# Mutating a minibinder against Cas2

Our target is the CRISPR-associated endoribonuclease Cas2 from Pasteurellaceae.

Target sequence: MAQYLIGYDIADPKRLQRIYRRMTNYATPIQYSVFILDGTEKLLKQCLAEIMLIFHKKEDDLRVYPLPANATQWRLGKSSLPDGIYWTALPTALTL

Starting binder: MRRLVRVSQVDAWQGPDGDAIIAVFGEFKDDGEEPEAPKAEIEELPNISREDLLALMERLEAIQ

In silico complex, binder last:
């Protein structure tokens, strides 16, 4: 089992909406056009096969980044405290 | 040239060997233009220390 970060930039708003709907069947949205797919390489390939039926090879971009195994996740920004970063060792203290 | 104008969220995933991926969510602006719709930029950061990664995330989140 692995995690894949999937990001895309789709030129046509109608294709964007169609691709988004398909992505939600396979992956969890983070924000905008960025998803995490948690599963096997087989599941990833199934997801990508569906996306490619809609995707425009000249106008659109899609990239997949396998996340490191056993990765530590950090988040900064406008999120709830459970999702925030808890750093006490930085020169500038960042307490969320 | 593209400038990051406003950051709403920064995510990072770092493995035990120091390889990381960072996703920056915000608004980007070409020189002399209005900010476009919010976008995400994703970068691979091989062999980065935890300290350097967190410092980078802090700097990115502070962009105005």
């Amino acid at each position: 089992m692995a995690q894949y970060l999937i990001g895309y930039d789709i030129a046509d708003p109608k294709r964007l909406q169609r691709i988004y709907r398909r992505m939600t069947n396979y992956a969890t949205p983070i924000q905008y056009s960025v998803f995490i797919l948690d599963g096997t390489e087989k599941l990833l390939k199934q997801c990508l096969a569906e996306i490619m039926l809609i995707f425009h090879k000249k106008e659109d971009d899609l990239r997949v980044y396998p996340l490191p195994a056993n990765a530590t996740q950090w988040r900064l920004g406008k999120s709830s405290l459970p999702d925030g970063i808890y750093w006490t060792a930085l020169p500038t203290a960042l307490t969320l | 040239m593209r400038r990051l104008v406003r950051v709403s969220q920064v995510d990072a995933w770092q493995g035990p060997d120091g390889d990381a991926i960072i996703a920056v969510f915000g608004e980007f602006k070409d020189d002399g233009e209005e900010p476009e719709a919010p976008k995400a930029e994703i970068e691979e950061l091989p062999n980065i220390s935890r300290e350097d990664l967190l410092a980078l995330m802090e700097r990115l989140e502070a962009i105005q």

Every structure and every verdict on binding here comes from prediction, and none from measurement.

## The first strand and its neighbours

Let's begin with S8E+P38N+E61L. Binder S8 pairs its backbone with target K78, while P38 rests on target Y32 and E61 on target L76. Computed binding goes up, and this design becomes our baseline. E8 and N38 both hydrogen-bond to target Y32, and L61 covers target L76 and G77. Leucine plausibly suits that greasy spot better than glutamate, but we can't divide the credit.

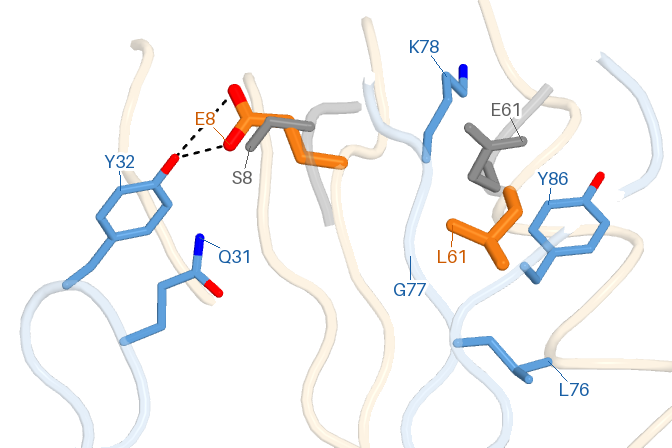
S8E and E61L near target Y32, L76, G77 and K78, with old side chains gray, new ones orange and target residues blue. Here and below, any dashes link polar atoms that lie close in one sampled model; the text follows the consensus of the predictions, so the two can differ.

Next comes Q9E+M57L. Binder Q9 hydrogen-bonds to target Q31 and leans on target R75; M57, in the helix, touches target W74 and L76. Computed binding holds about level, so the baseline stays. E9 trades its hydrogen bond for a salt bridge with target R75, and L57 keeps only target L76. Perhaps gains and losses cancel.

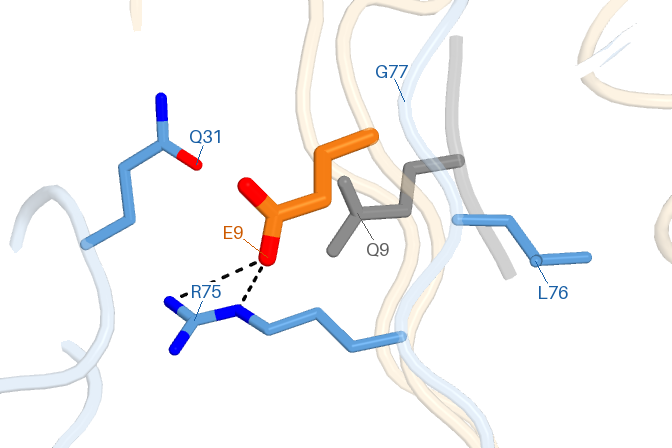
Q9E beside target Q31 and R75.

Now consider D11S+Q14K+L54N. Binder D11 forms a salt bridge with target R75, Q14 pairs with the backbone of target T72, and both Q14 and L54 touch target W74. The modelled interaction gets weaker. K14 keeps the old contacts, but S11 loses the salt bridge, and N54 offers target W74 a hydrogen bond in place of hydrophobic contact. Either loss could be responsible.

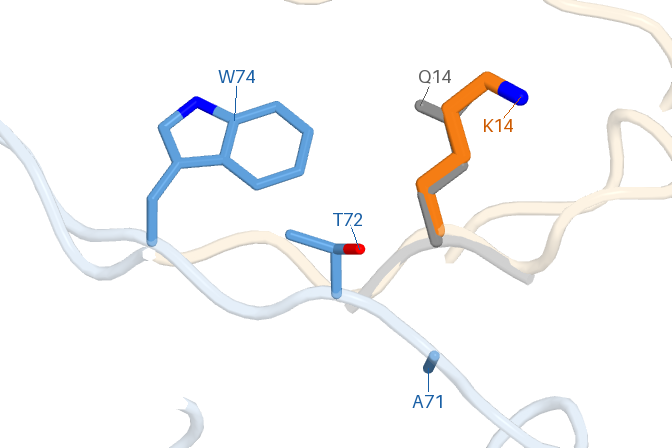
Q14K with target A71, T72 and W74.

## Around target Q31 and Y32

In D19I+F25I, we change binder D19, which only grazes target P68, and F25, whose ring spans target I30, Q31, Y32 and V34. Computed binding goes down. I19 remains peripheral, I25 reaches only target Q31, and the hydrogen bonds to target Y32 disappear. Despite new contacts elsewhere, isoleucine probably covers this patch less well than a broad ring.

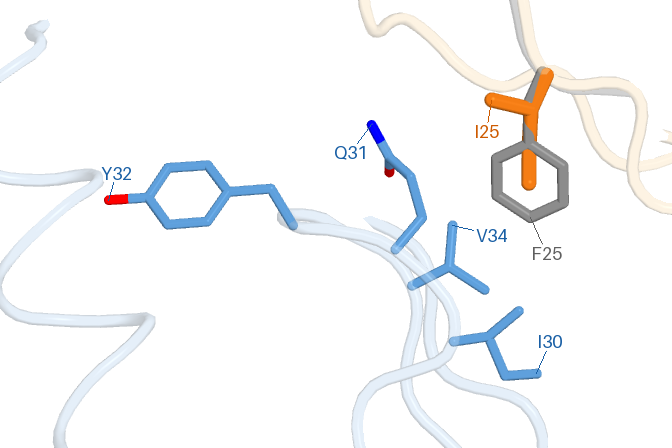
F25I among target I30, Q31, Y32 and V34.

What about K29R+A40S? Binder K29 has no lasting contact with Cas2, and A40 just brushes target V34. The modelled interaction gets stronger, so both mutations join the baseline. R29 still has no steady partner, but the S40 hydroxyl bonds to target Q31. Binder D11 now engages target I30 and Q31, and Q9 switches to the backbone of target I30, although E8 lets go of target Y32. This rearranged polar network is the likely benefit, though neither mutation is tested alone.

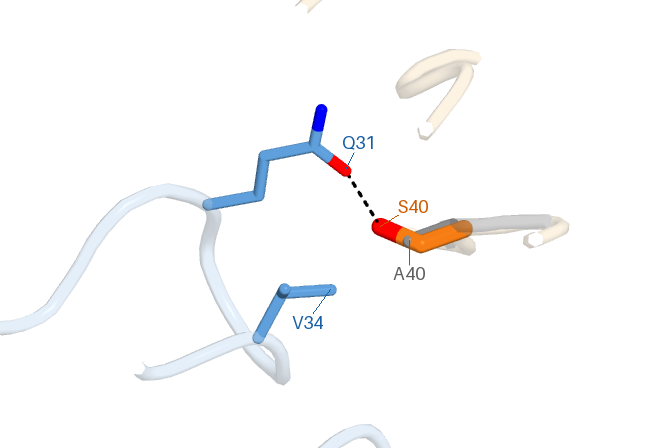
A40S next to target Q31 and V34.

From there we try N38Q+L54Y. Binder N38 lies against target Y32, and L54 against target W74. Computed binding drops sharply. Q38 hardly reaches its partner, while Y54 spreads over target W74 and L76, and binder V7 loses its backbone hydrogen bond to target K78. The larger side chains may be shifting how the binder sits.

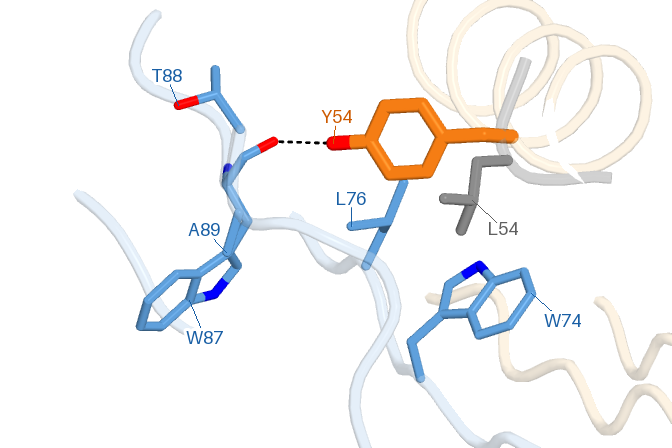
L54Y with target W74, L76 and W87.

Take F25A+K39I. In this baseline, binder F25 touches target Q31 and Y32, and K39 forms a salt bridge with target D9. The result is a weaker modelled interaction. A25 still meets both partners, but I39 has no charge to offer the aspartate. Losing the bridge, the ring's bulk, or both seems to outweigh renewed hydrogen bonds to target Y32.

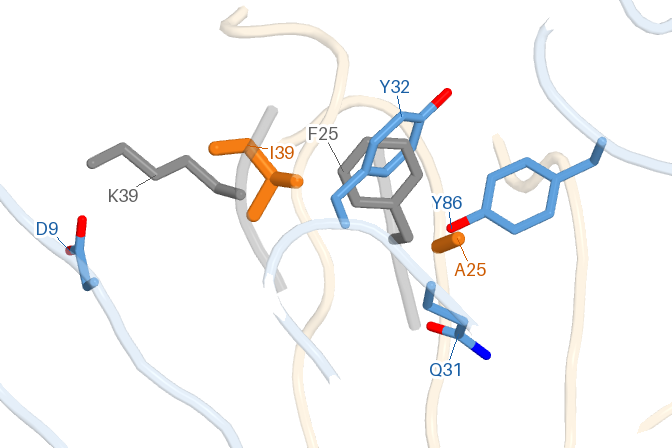
F25A and K39I with target D9, Q31 and Y32.

E33K+K39I replaces that same bridging lysine along with binder E33, a loop residue without a steady target partner. Here computed binding falls a long way. Neither new residue holds on to Cas2. The missing bridge to target D9 is again a suspect, but the contacts don't explain why this fall is larger.

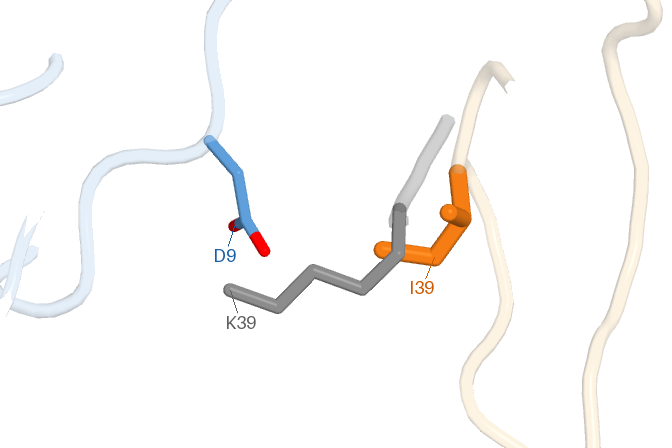
K39I and target D9.

## The helix over target W74 and L76

We move to R50P+L53I. Binder R50 rests on target W74, which L53 only skims. The modelled interaction weakens. Both new residues contact that tryptophan, yet binder Q9 and D11 lose their hold on target I30. Proline lacks a backbone NH and restricts the chain, so it may alter the helix and, indirectly, the strand.

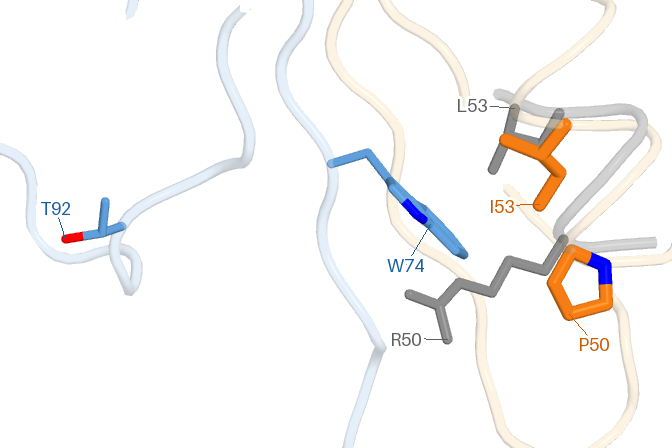
R50P and L53I near target W74 and T92.

Our next design is P16D+M57W. Binder P16 sits in a loop at the fringe of target A69 and N70, and M57 lies across target W74 and L76. Computed binding goes down steeply. D16 has no stable contact, while W57 adds target L90 and L94, and binder V7, Q9 and D11 each lose a contact. The big indole may displace the strand, or the loop may miss its rigid proline.

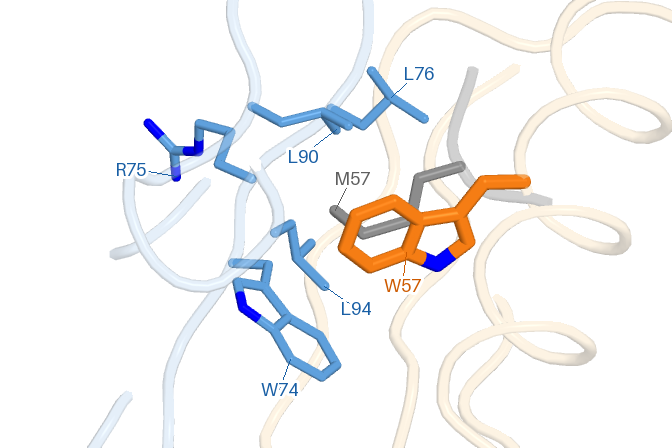
M57W amid target W74, L76, L90 and L94.

## The face of the binder's sheet

Now look at D11V+W13Q. Binder D11 engages target I30, Q31 and R75, and W13 nestles among target L5, I30, I36, L67 and Q73. The modelled interaction becomes far weaker. The prediction can't place the binder reliably, so we have no new contacts to read. Removing a salt bridge and a large hydrophobic anchor together probably leaves too little to position the strand.

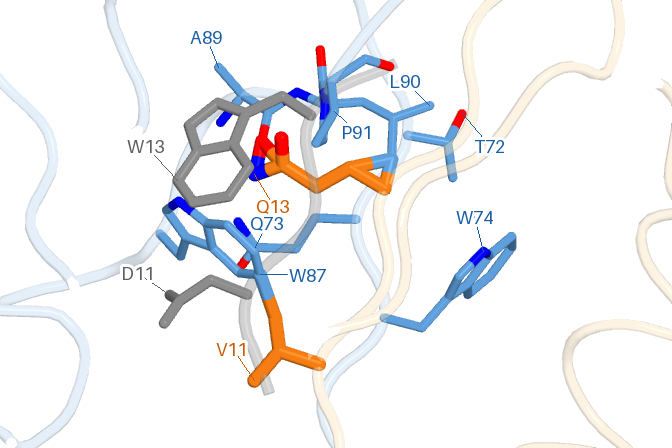
W13Q and D11V, shown with target T72, Q73, W74 and W87.

On the same strand we have V10I+G15M. Binder V10 pairs backbones with target L76, and G15 passes lightly by target P68, A69 and A71. We see a large drop in computed binding. The pairing survives and M15 meets target P68, but binder I21 leaves target L67, and N38 leaves target Y32. Extra bulk may be nudging the sheet out of place.

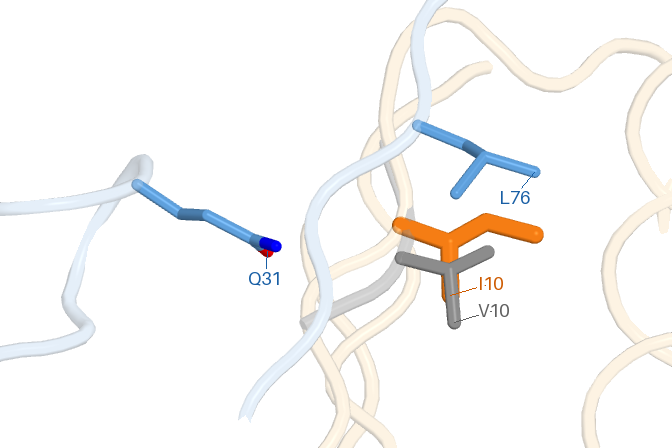
V10I with target Q31 and L76.

Then there is A23F+L53V. Binder A23 makes a backbone hydrogen bond with target Q31, and L53 scarcely reaches target W74. Computed binding plunges, and no trustworthy bound arrangement emerges. A phenyl ring may not fit where alanine sits, though we have no contacts to confirm that.

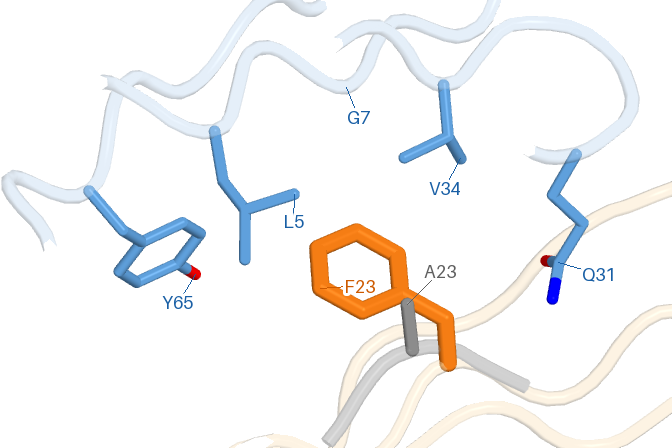
A23F with target L5, G7, Q31, V34 and Y65.

Q9E+S40A+E44R changes three polar residues. Binder Q9 contacts target I30 and R75, S40 bonds to target Q31, and E44 lies on target Y65. The modelled interaction gets much weaker. E9 gains a salt bridge with target R75, but R44 loses the tyrosine, and binder positions 11, 23 and 40 all stop bonding to target Q31. Since an earlier design tolerates Q9E, the other mutations look likelier causes.

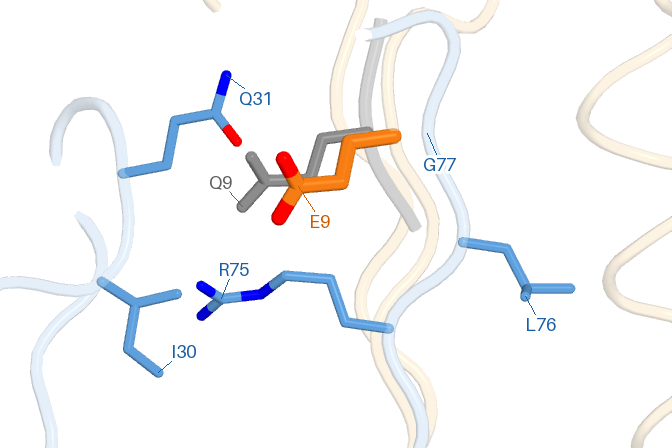
Q9E alongside target I30, Q31, R75 and G77.

## The flanks at target D9 and K78

With K39Y+M57G, we revisit the binder's salt bridge to target D9 and its methionine on target W74 and L76. Computed binding falls heavily. Y39 hydrogen-bonds to the aspartate without pairing charges, and G57 makes almost no contact. Glycine also tends to loosen helices, so both mutations may cost something.

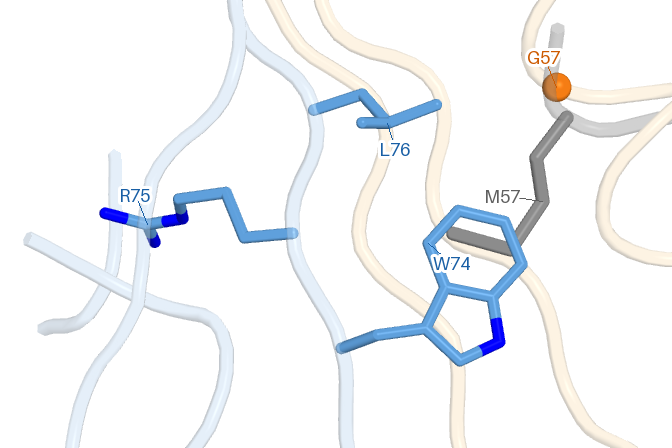
M57G beside target W74, R75 and L76.

Consider S40A+E58D+L61F. Binder S40 bonds to target Q31, E58 grazes target L76, and L61 lies along target L76, G77 and K78. Down goes computed binding. A40 can't make the hydroxyl's bond, D58 stays marginal, and binder V7, E8 and F61 lose their hydrogen bonds to target K78. The ring may be prying that end of the strand loose.

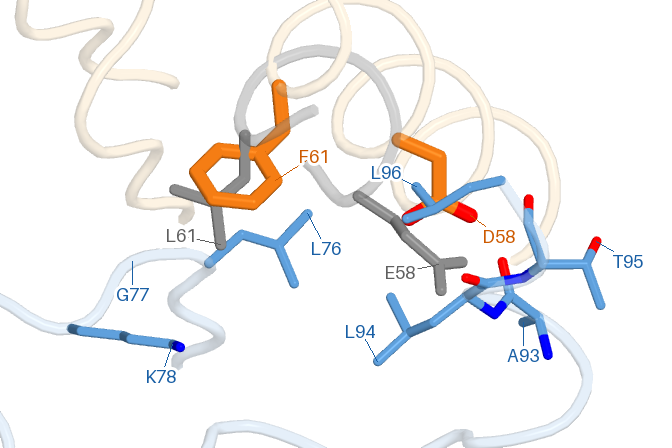
L61F and E58D near target L76, G77, K78 and A93.

D19N+F25A+K39I combines a mutation at the edge of target P68 with those at the binder's ring on target Q31 and Y32 and its bridge to target D9. The modelled interaction comes out weaker. N19 remains barely in contact, and the rest resembles F25A+K39I, suggesting that D19N matters little.

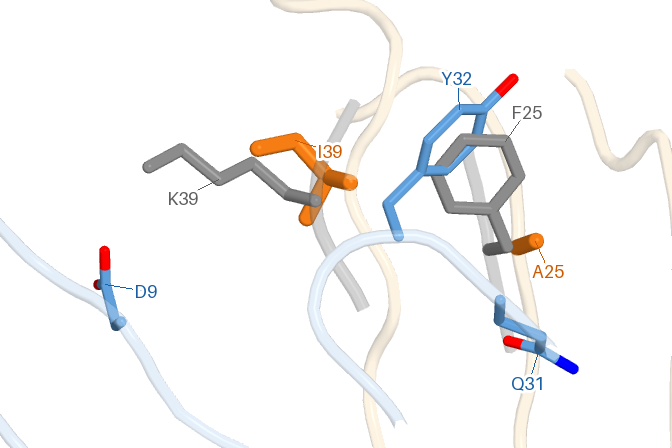
F25A and K39I beside target D9, Q31 and Y32.

F25A+K39I+S40A changes that ring and lysine together with the binder serine bonded to target Q31. Computed binding is far lower. A25 retains only target Q31, I39 has no steady partner, and A40 loses the hydrogen bond. Because F25A+K39I alone costs less, the serine hydroxyl appears to matter, at least in this setting.

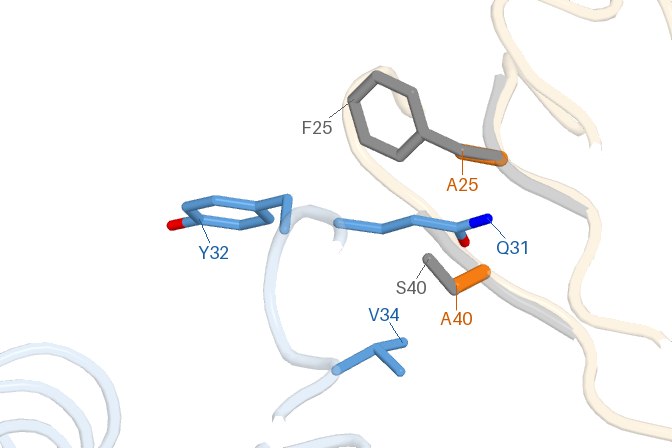
F25A and S40A near target Q31, Y32 and V34, with the old binder laid onto the new pose.

## The whole interface

The best design carries S8E+K29R+P38N+A40S+E61L. Its modelled interaction is far stronger than the starting binder's, and its interface is predicted with confidence.

Final binder: MRRLVRVEQVDAWQGPDGDAIIAVFGEFRDDGEEPEANKSEIEELPNISREDLLALMERLLAIQ

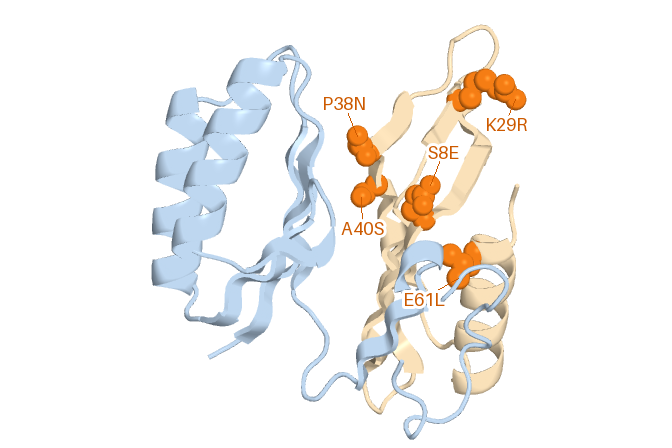
The final complex, with the target pale blue, the binder pale orange and side chains that differ from the start as orange spheres.

So what does Cas2 want? The predictions favor a binder strand whose positions 8, 10, 12 and 14 pair with the backbone of target K78, L76, W74 and T72. Along it, they favor aspartate at 11 for target R75 and Q31, and tryptophan at 13 for the hydrophobic patch, supported by binder I21 and I42.

Elsewhere on the binder's sheet, they favor a small residue at 23, an aromatic at 25, asparagine at 38, a positive charge at 39 facing target D9, a small hydroxyl at 40 for target Q31, and glutamate at 44 against target Y65. In the helix, medium-sized hydrophobic side chains at 54, 57 and 61 suit target W74 and L76.

Because the mutations come in groups, these preferences are inferences. Still, the predictions argue against aromatics at those helix positions, proline or glycine in the helix, added bulk at binder 10, 15 or 23, and giving up either salt bridge or the hydrogen bonds around target Q31.